# Design review: a helical minibinder against an Arachidicoccus soli methyltransferase

The target was the methylated-DNA--protein-cysteine methyltransferase of Arachidicoccus soli, possibly a single domain of it, from a family known for repairing alkylated DNA.

Target sequence: MIFRRKQSNIAFSKKSSISRYYITFTKDTMLYYSYIETPVGLMQIEANEVATTSILFVDEKEDDIEESSLTKMAAKQLNEYFDKKRKSFNIPLAIDGSAFQQSVWEHVEGIPFGKTATYLHVSKQLNNAGSVRAVGAANGKNRFAIVIPCHRVIAANGGLTGYAWGLWRKEWLLQHEGVIKQTKLFD

Starting binder, 69 residues: MSEKEKIKKELEKIADELMDIHFDLVKQLNAVANDKSEEGKAKRKELLKEIKEVIEAMIAVIEALDKLQ

Here is the predicted structure of the unmutated complex.
């Protein structure tokens, strides 16, 4: 199924030294898909002709999809991440969100592999220290699993609190990155 | 630093530069997204061609980095 998205005017954020976000939409845009099998489930990569539009965990593949060079490149980089061969990404993203959401995701994207930030820290970087809940809500709207690394945002007490794709995936990703110790369960 | 490490660093720099070029091209594309003139249509077609060329260059750089691992 081809999904089309009406063009919305989205503020271009000035490029940072750490990450870049792109929002683009052309009239009658065709959508392309690639899928990867990962230790934490099936991932779907969606793109138009110019940028990746979502990276999600899904239960099953869509039928009758077409891949693109862009979805294949994103898939390759994500596979490299799971193989511990890649710690950062060069994947063009089409960001669609409010100015506040985009500012949250830009700061979150800057959190390096193997590091974390607190919701409070992110809120303070946005000159809005009283909006920890707003940062959490913005992370819940993230459409780019792993590449916008909201799994690296945790509570001040170290609690994981939430993740758009389930706390077990957040825990796994943090263990994969060496943030928390990987353990076997013997019960 | 080994020759392999120097090449790897240069490829990583090129990948970052290609992301910059892509961002600028998309910014230009969005600036003419609603231009219904023939000039606007021609500009969008050229920008889409350039964006596709940048994506192909990104793929080539990512493949080269993979071969150096």
């Amino acid at each position: 199924m081809i999904f089309r998205r009406k063009q919305s005017n989205i503020a271009f954020s000035k490029k940072s030294s750490i990450s870049r976000y792109y929002i683009t939409f052309t009239k009658d845009t065709m959508l392309y898909y690639s899928y990867i099998e990962t230790p934490v489930g099936l991932m779907q990569i969606e793109a138009n002709e110019v940028a990746t539009t979502s990276i999600l965990f899904v239960d099953e593949k869509e039928d009758d999809i077409e891949e693109s060079s862009l979805t294949k490149m994103a898939a390759k980089q994500l596979n490299e991440y799971f193989d511990k061969k890649r710690k950062s990404f060069n994947i063009p993203l089409a960001i669609d969100g409010s100015a506040f959401q985009q500012s949250v995701w830009e700061h979150v994207e800057g959190i390096p592999f193997g590091k974390t930030a607190t919701y409070l820290h992110v809120s303070k970087q946005l000159n809005n220290a009283g909006s920890v809940r707003a940062v959490g809500a913005a992370n819940g709207k993230n459409r780019f699993a792993i590449v916008i690394p909201c799994h690296r945002v945790i509570a001040a007490n170290g609690g994981l609190t939430g993740y758009a794709w389930g706390l077990w995936r957040k825990e796994w990703l943090l263990q994969h990155e060496g943030v928390i110790k990987q353990t076997k369960l013997f019960d | 630093m080994s020759e392999k490490e120097k090449i790897k660093k240069e490829l990583e720099k090129i990948a970052d530069e290609l992301m910059d070029i892509h961002f600028d091209l998309v910014k230009q594309l969005n600036a003419v997204a609603n231009d219904k003139s023939e000039e606007g249509k021609a500009k969008r077609k050229e920008l889409l061609k350039e964006i596709k060329e940048v994506i192909e260059a990104m793929i080539a750089v990512i493949e080269a980095l993979d071969k150096l691992q």

The site combined a helical face of the target, running from S69 to E80, with neighbouring loops around R20 to T24, V50 and N90 to P92. The binder's first helix lay along the loops, while its second mainly met the helical face.

None of the structures or effects described here was measured; all are model-based predictions. Every mutation was in the binder, and each variant was built from and compared with the best design up to that point, called the reference.

## 1. E56F

E56, on the second helix, had no lasting contact with the target. The E56F change was predicted to hurt binding, and the starting design remained the reference. The phenylalanine found no partner either, so the contacts did not explain the loss. Leaving an aromatic ring exposed in place of a soluble side chain may have been unfavourable.

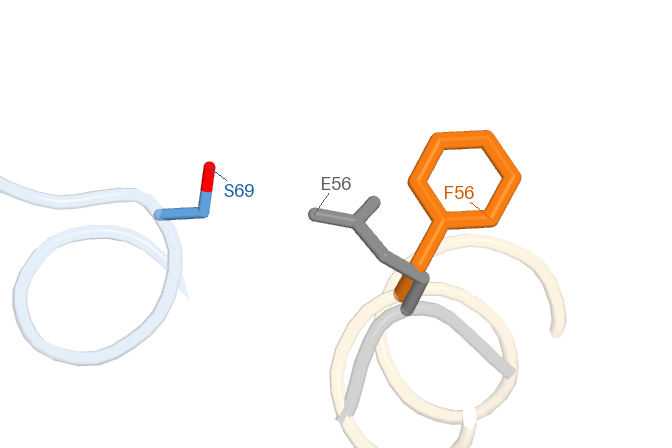
E56F near target S69, with the old side chain in gray, the new one in orange and the target's residues in blue. Each close-up shows one of several predicted models, with close polar atoms joined by dashes; the text follows the consensus of the predictions, so the two can differ.

## 2. V26L+E56D

V26, on the first helix, rested against target Y22, while E56 was unengaged. The predicted effect of V26L+E56D on affinity was detrimental, and the pair was dropped. The binder shifted, with L26 meeting target V50 instead and D56 making no steady contact. The longer leucine may have fitted the loops less well, but the two effects could not be separated.

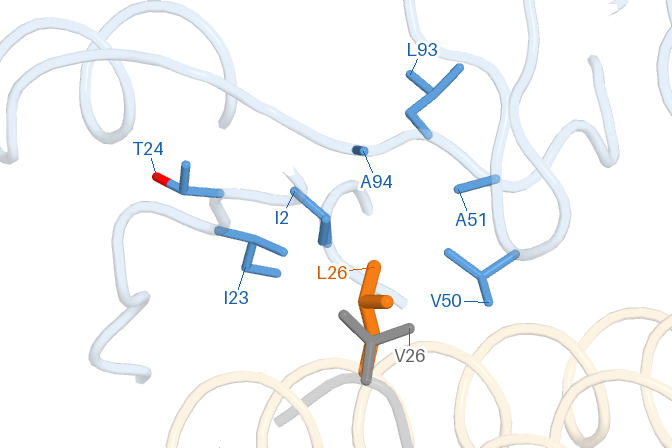
V26L with surrounding target residues, including I23, T24 and V50.

## 3. K27R+Q69N

K27, on the first helix, had no regular partner, and Q69, at the binder's C-terminus, only grazed target K85. For target binding, K27R+Q69N was expected to be on par with the reference, which stayed in place. R27 remained free and N69 still brushed target K85. Both mutations preserved the chemistry of peripheral positions, which probably explained the tolerance.

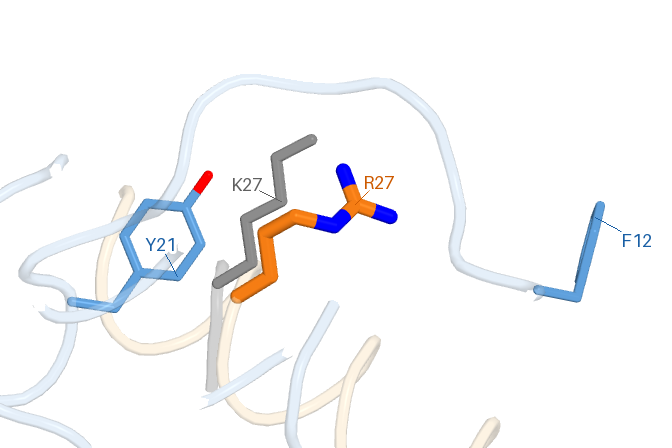
K27R with target F12 and Y21.

## 4. K27T+I55V

K27 lay outside the steady contacts, whereas I55, on the second helix, leaned against target L70. What K27T+I55V produced in the model was much weaker binding, so neither was kept. V55 still reached target L70, and T27 engaged nothing. Valine may have filled the hydrophobic contact less completely, or the two β-branched residues may have suited their helices poorly.

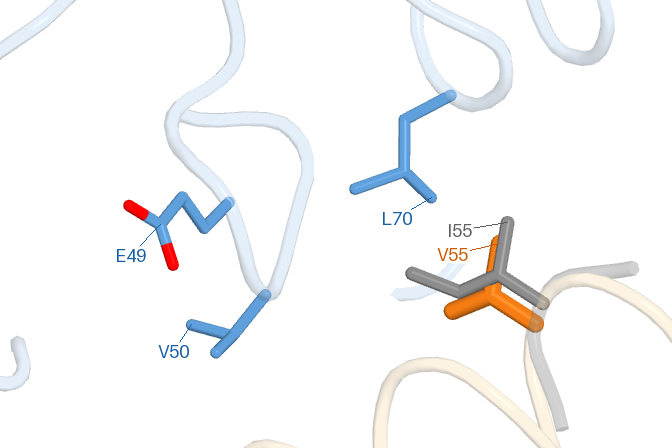
I55V with target E49, V50 and L70.

## 5. H22V+I55D

H22, on the first helix, sat against target Y22 and P92 and hydrogen-bonded to the backbone of target V50. I55 contacted target L70. The sequence containing H22V+I55D was predicted to bind far more loosely and was discarded. It could not be placed reliably on the target. Valine cannot form a side-chain hydrogen bond, and aspartate brought charge to a hydrophobic contact, so either could have been responsible.

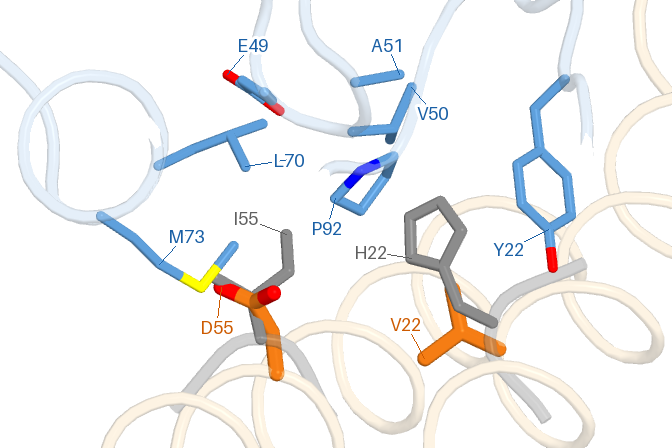
H22V+I55D laid onto the earlier design's pose, with target residues including Y22, V50, L70 and P92.

## 6. H22Y+I59Q

H22 linked to the backbone of target V50, and I59, on the second helix, covered target S69 and M73. The modelling suggested that H22Y+I59Q weakened binding greatly, leaving the reference unchanged.

The new tyrosine kept the backbone hydrogen bond and lay against target Y21 and P92, while Q59 retained only target M73. The binder moved, and its D66 gained a salt bridge to target R86. However, binder D16 lost its hydrogen bond to target N90, and binder M19 left target N90 and I91. The larger ring or the polar glutamine may have pulled the first helix off that loop.

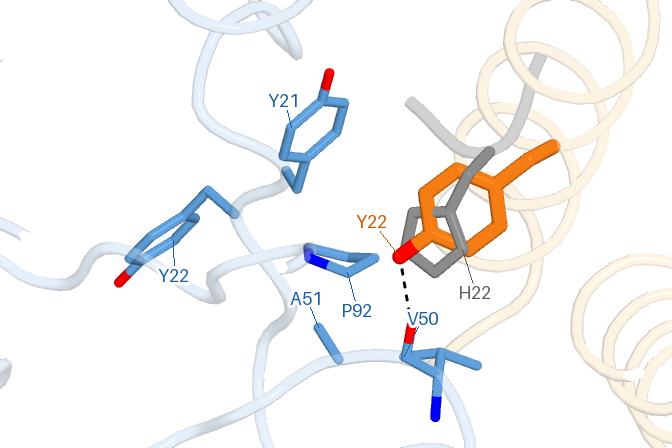
H22Y with target Y21, Y22, V50, A51 and P92.

## 7. D16H+N30H

These residues made polar links near opposite ends of the first helix: D16 to target N90, and N30 to target T24 and the backbone of target I23. The D16H+N30H change was computed to hurt binding and was not retained. The pose shifted and neither histidine held a contact. The rings presumably could not reproduce the hydrogen-bond geometry of the smaller side chains.

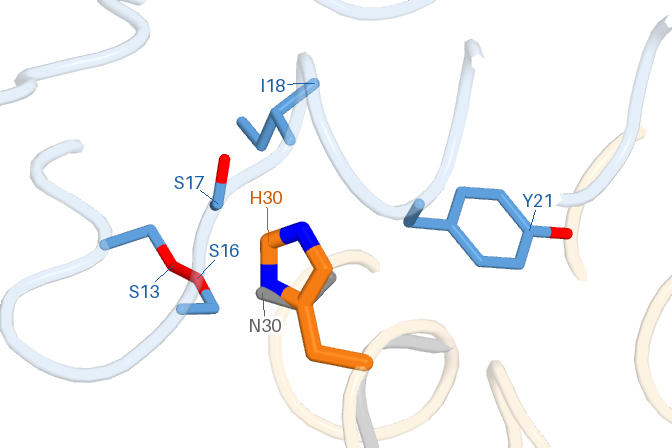
N30H, with the old binder laid onto the new pose, near target S13, S16, S17, I18 and Y21.

## 8. D16L+K27M

D16 hydrogen-bonded to target N90, and K27 had no stable partner. The expected effect of D16L+K27M on affinity was strongly detrimental, so the starting design still stood. In the altered pose, L16 made no steady contact, M27 just skimmed target Y22, and binder M19 lost target I91. Removing the polar link plausibly loosened this end of the helix, although K27M may have contributed.

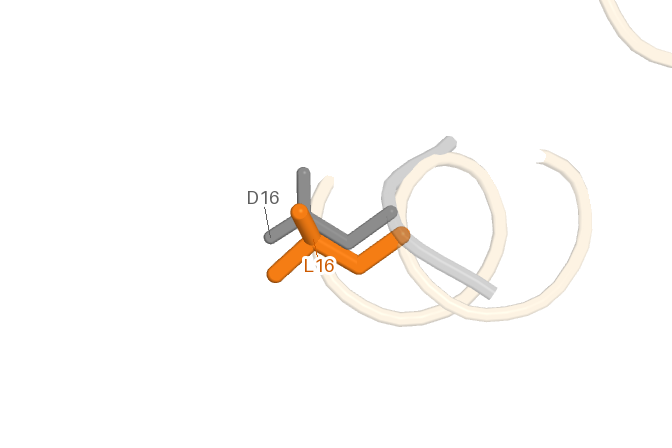
D16L, with the old binder laid onto the new pose and no target residue close enough to draw.

## 9. E56D+I62T

Both positions were on the second helix. E56 was free, while I62 nestled against target M73, K76 and Q77. In predicted binding, E56D+I62T was superior to the starting design, and it became the reference.

T62 kept target M73 and K76 and formed a hydrogen bond to target Q77. The binder settled differently, bringing its A15 against target N90, while D56 had no steady contact. Threonine offers both a methyl group and a hydroxyl, which probably suited this partly polar patch, though neither mutation was tried alone.

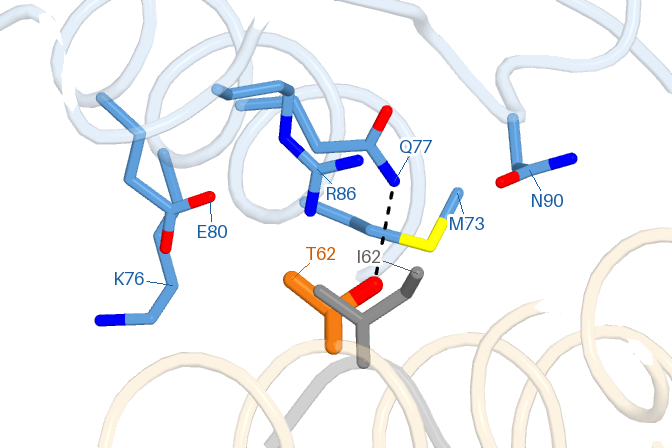
I62T with target residues including M73, K76 and Q77.

## 10. E63R+D66Y

In the new reference, E63 and D66 on the second helix both formed salt bridges with target K76, and D66 also sat near the like-charged target E80. E63R+D66Y yielded weaker predicted binding and was set aside.

R63 found no partner, and Y66 lay against target E80 and K85. As the binder moved, its N30 gained a hydrogen bond to the backbone of target T24. Binder A15 and D16 lost target N90, and binder M58 lost target M73. Giving up the charge pairing with target K76 apparently cost more than relieving the repulsion returned.

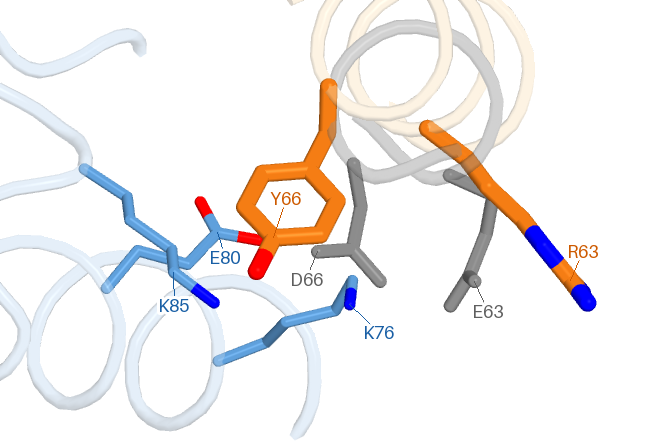
E63R+D66Y with target K76, E80 and K85.

## 11. A15Y

A15, on the first helix, fitted against target N90. The sequence containing A15Y bound much more loosely in the prediction and was not carried forward. Y15 touched target N90 and hydrogen-bonded to its backbone, but the pose changed. Binder D16 lost its bond to that residue, and binder M19 lost target N90 and I91. The ring seemed too large for so close an approach.

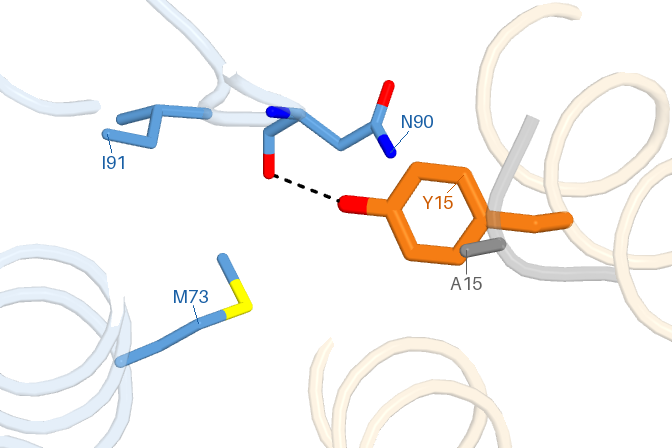
A15Y with target M73, N90 and I91.

## 12. A15Q

Here the same alanine beside target N90 became a flexible polar residue. The calculations indicated that A15Q also weakened binding sharply, so alanine stayed.

Q15 hydrogen-bonded to target N90, and the shift brought binder V26 to target I23 and binder N30 to the backbone of target T24. Meanwhile, the bond from binder D16 to target N90 disappeared, and binder M58 and T62 left target M73. As with tyrosine, added bulk appeared to gain a local hydrogen bond at the expense of the wider fit.

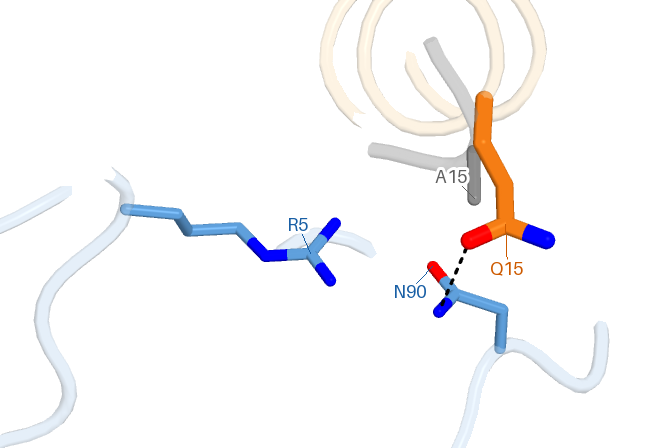
A15Q with target R5 and N90.

## 13. I55A

In this reference, I55 spanned target V50 and L70. The I55A change was predicted to hurt binding severely and was rejected. No dependable bound arrangement emerged. This single mutation suggested that position 55 needed hydrophobic bulk, consistent with the paired variants carrying valine or aspartate there.

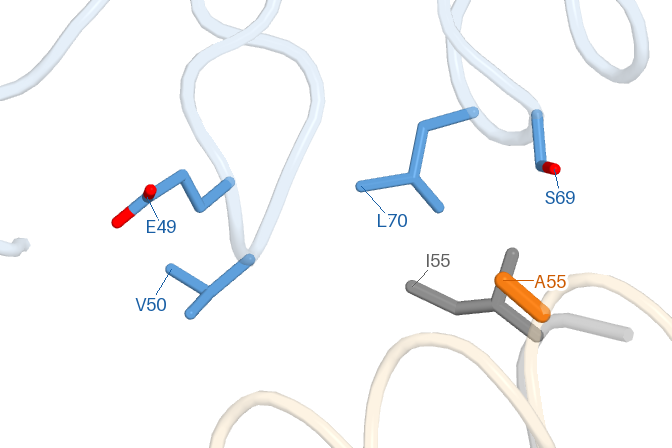
I55A with target E49, V50, S69 and L70.

## 14. H22E

H22 contacted target P92 and hydrogen-bonded to the backbone of target V50. The modelled effect of H22E on affinity was detrimental, and histidine was retained. E22 still touched target P92, but the hydrogen bond vanished and the binder shifted. A carboxylate probably could not replace a ring able to donate a hydrogen bond while resting against proline.

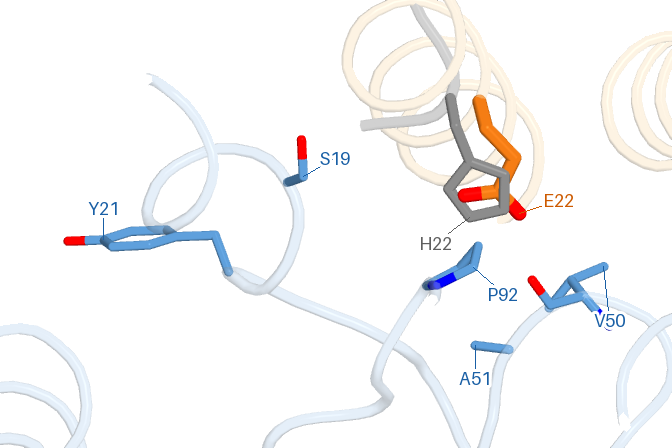
H22E with target S19, Y21, V50, A51 and P92.

## 15. H22T+A33V

H22 again bridged target V50 and P92, while A33, in the loop after the first helix, only just reached target T24. As a binder, H22T+A33V was predicted to be far inferior to the reference, which was kept. Its position on the target was left uncertain. Threonine may have been too short to do the histidine's job, but A33V could have shared the blame.

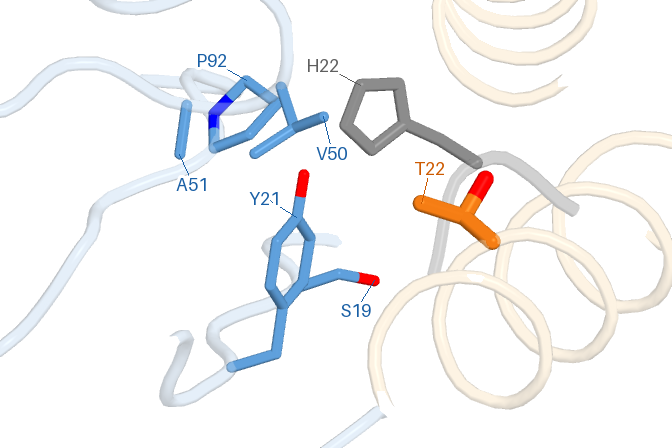
H22T with target S19, Y21, V50, A51 and P92.

## 16. I59L

I59 sat on the target's helical face, against S69 and M73. What I59L produced was tighter predicted binding, making it the new reference.

L59 kept those contacts and added target K72. With the accompanying shift, binder I55 reached target S69, binder D56 hydrogen-bonded to that serine, and binder N30 hydrogen-bonded to target T24. Leucine preserved the hydrophobic character while branching farther from the backbone, which likely let the helix seat better.

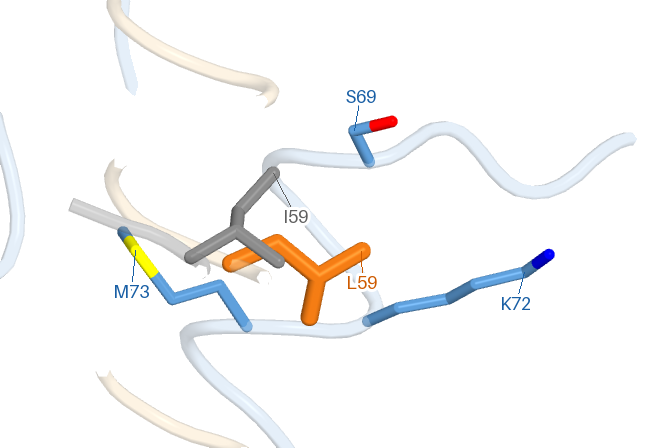
I59L with target S69, K72 and M73.

## 17. E12N+F23H

On the first helix, E12 had no persistent contact and F23 lay against target Y21. The sequence containing E12N+F23H was predicted to bind with about the same tightness and did not replace the reference. N12 remained free, H23 met target I18 instead, and the bond from binder N30 to target T24 was lost. This edge of the interface seemed able to accommodate different contacts.

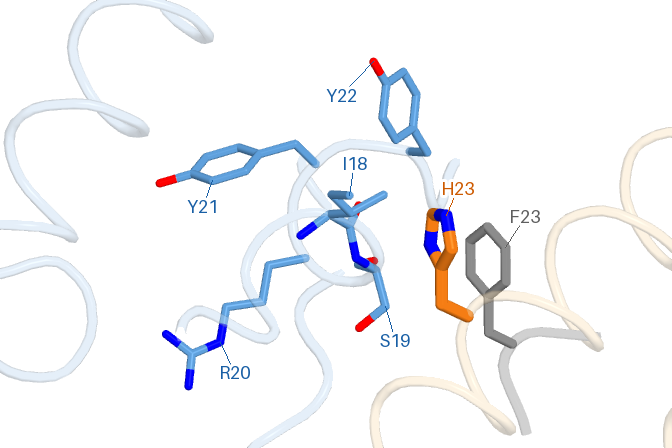
F23H with target I18, S19, R20, Y21 and Y22.

## The resulting design

The best design was variant 16, which carried E56D+I59L+I62T, all on the second helix. Its predicted binding was far better than that of the starting design, and its interface was modelled with confidence.

Final sequence: MSEKEKIKKELEKIADELMDIHFDLVKQLNAVANDKSEEGKAKRKELLKEIKEVIDAMLAVTEALDKLQ

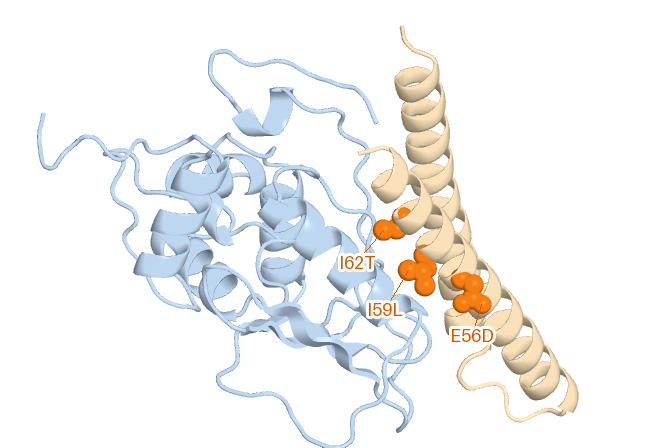
The final complex, with the target in pale blue, the binder in pale orange and the side chains that differ from the start as orange spheres.

## What the target wanted from a binder

Along the target's helical face, the predictions favoured a hydrophobic core with polar edges. Binder I55 covered target V50, S69 and L70, binder M58 met target M73 and P92, and leucine outperformed isoleucine at position 59. Around them, binder D56 and T62 hydrogen-bonded to target S69 and Q77, although their benefit was seen only as a pair. Acidic residues at binder positions 63 and 66 appeared to suit target K76.

Along the loops, the predictions favoured a small residue at binder position 15, aspartate at 16 for target N90, and histidine at 22 for target V50 and P92. Binder M19, never mutated, lay across target N90 to P92. Binder positions 12, 23, 27 and 69 each tolerated a substitution within a paired variant.

The changes to avoid were shrinking I55, enlarging A15, replacing H22 and placing a bulky aromatic at 56. An extra hydrogen bond or salt bridge did not ensure a gain, and every variant that lost the link from binder D16 to target N90 was predicted to bind more weakly.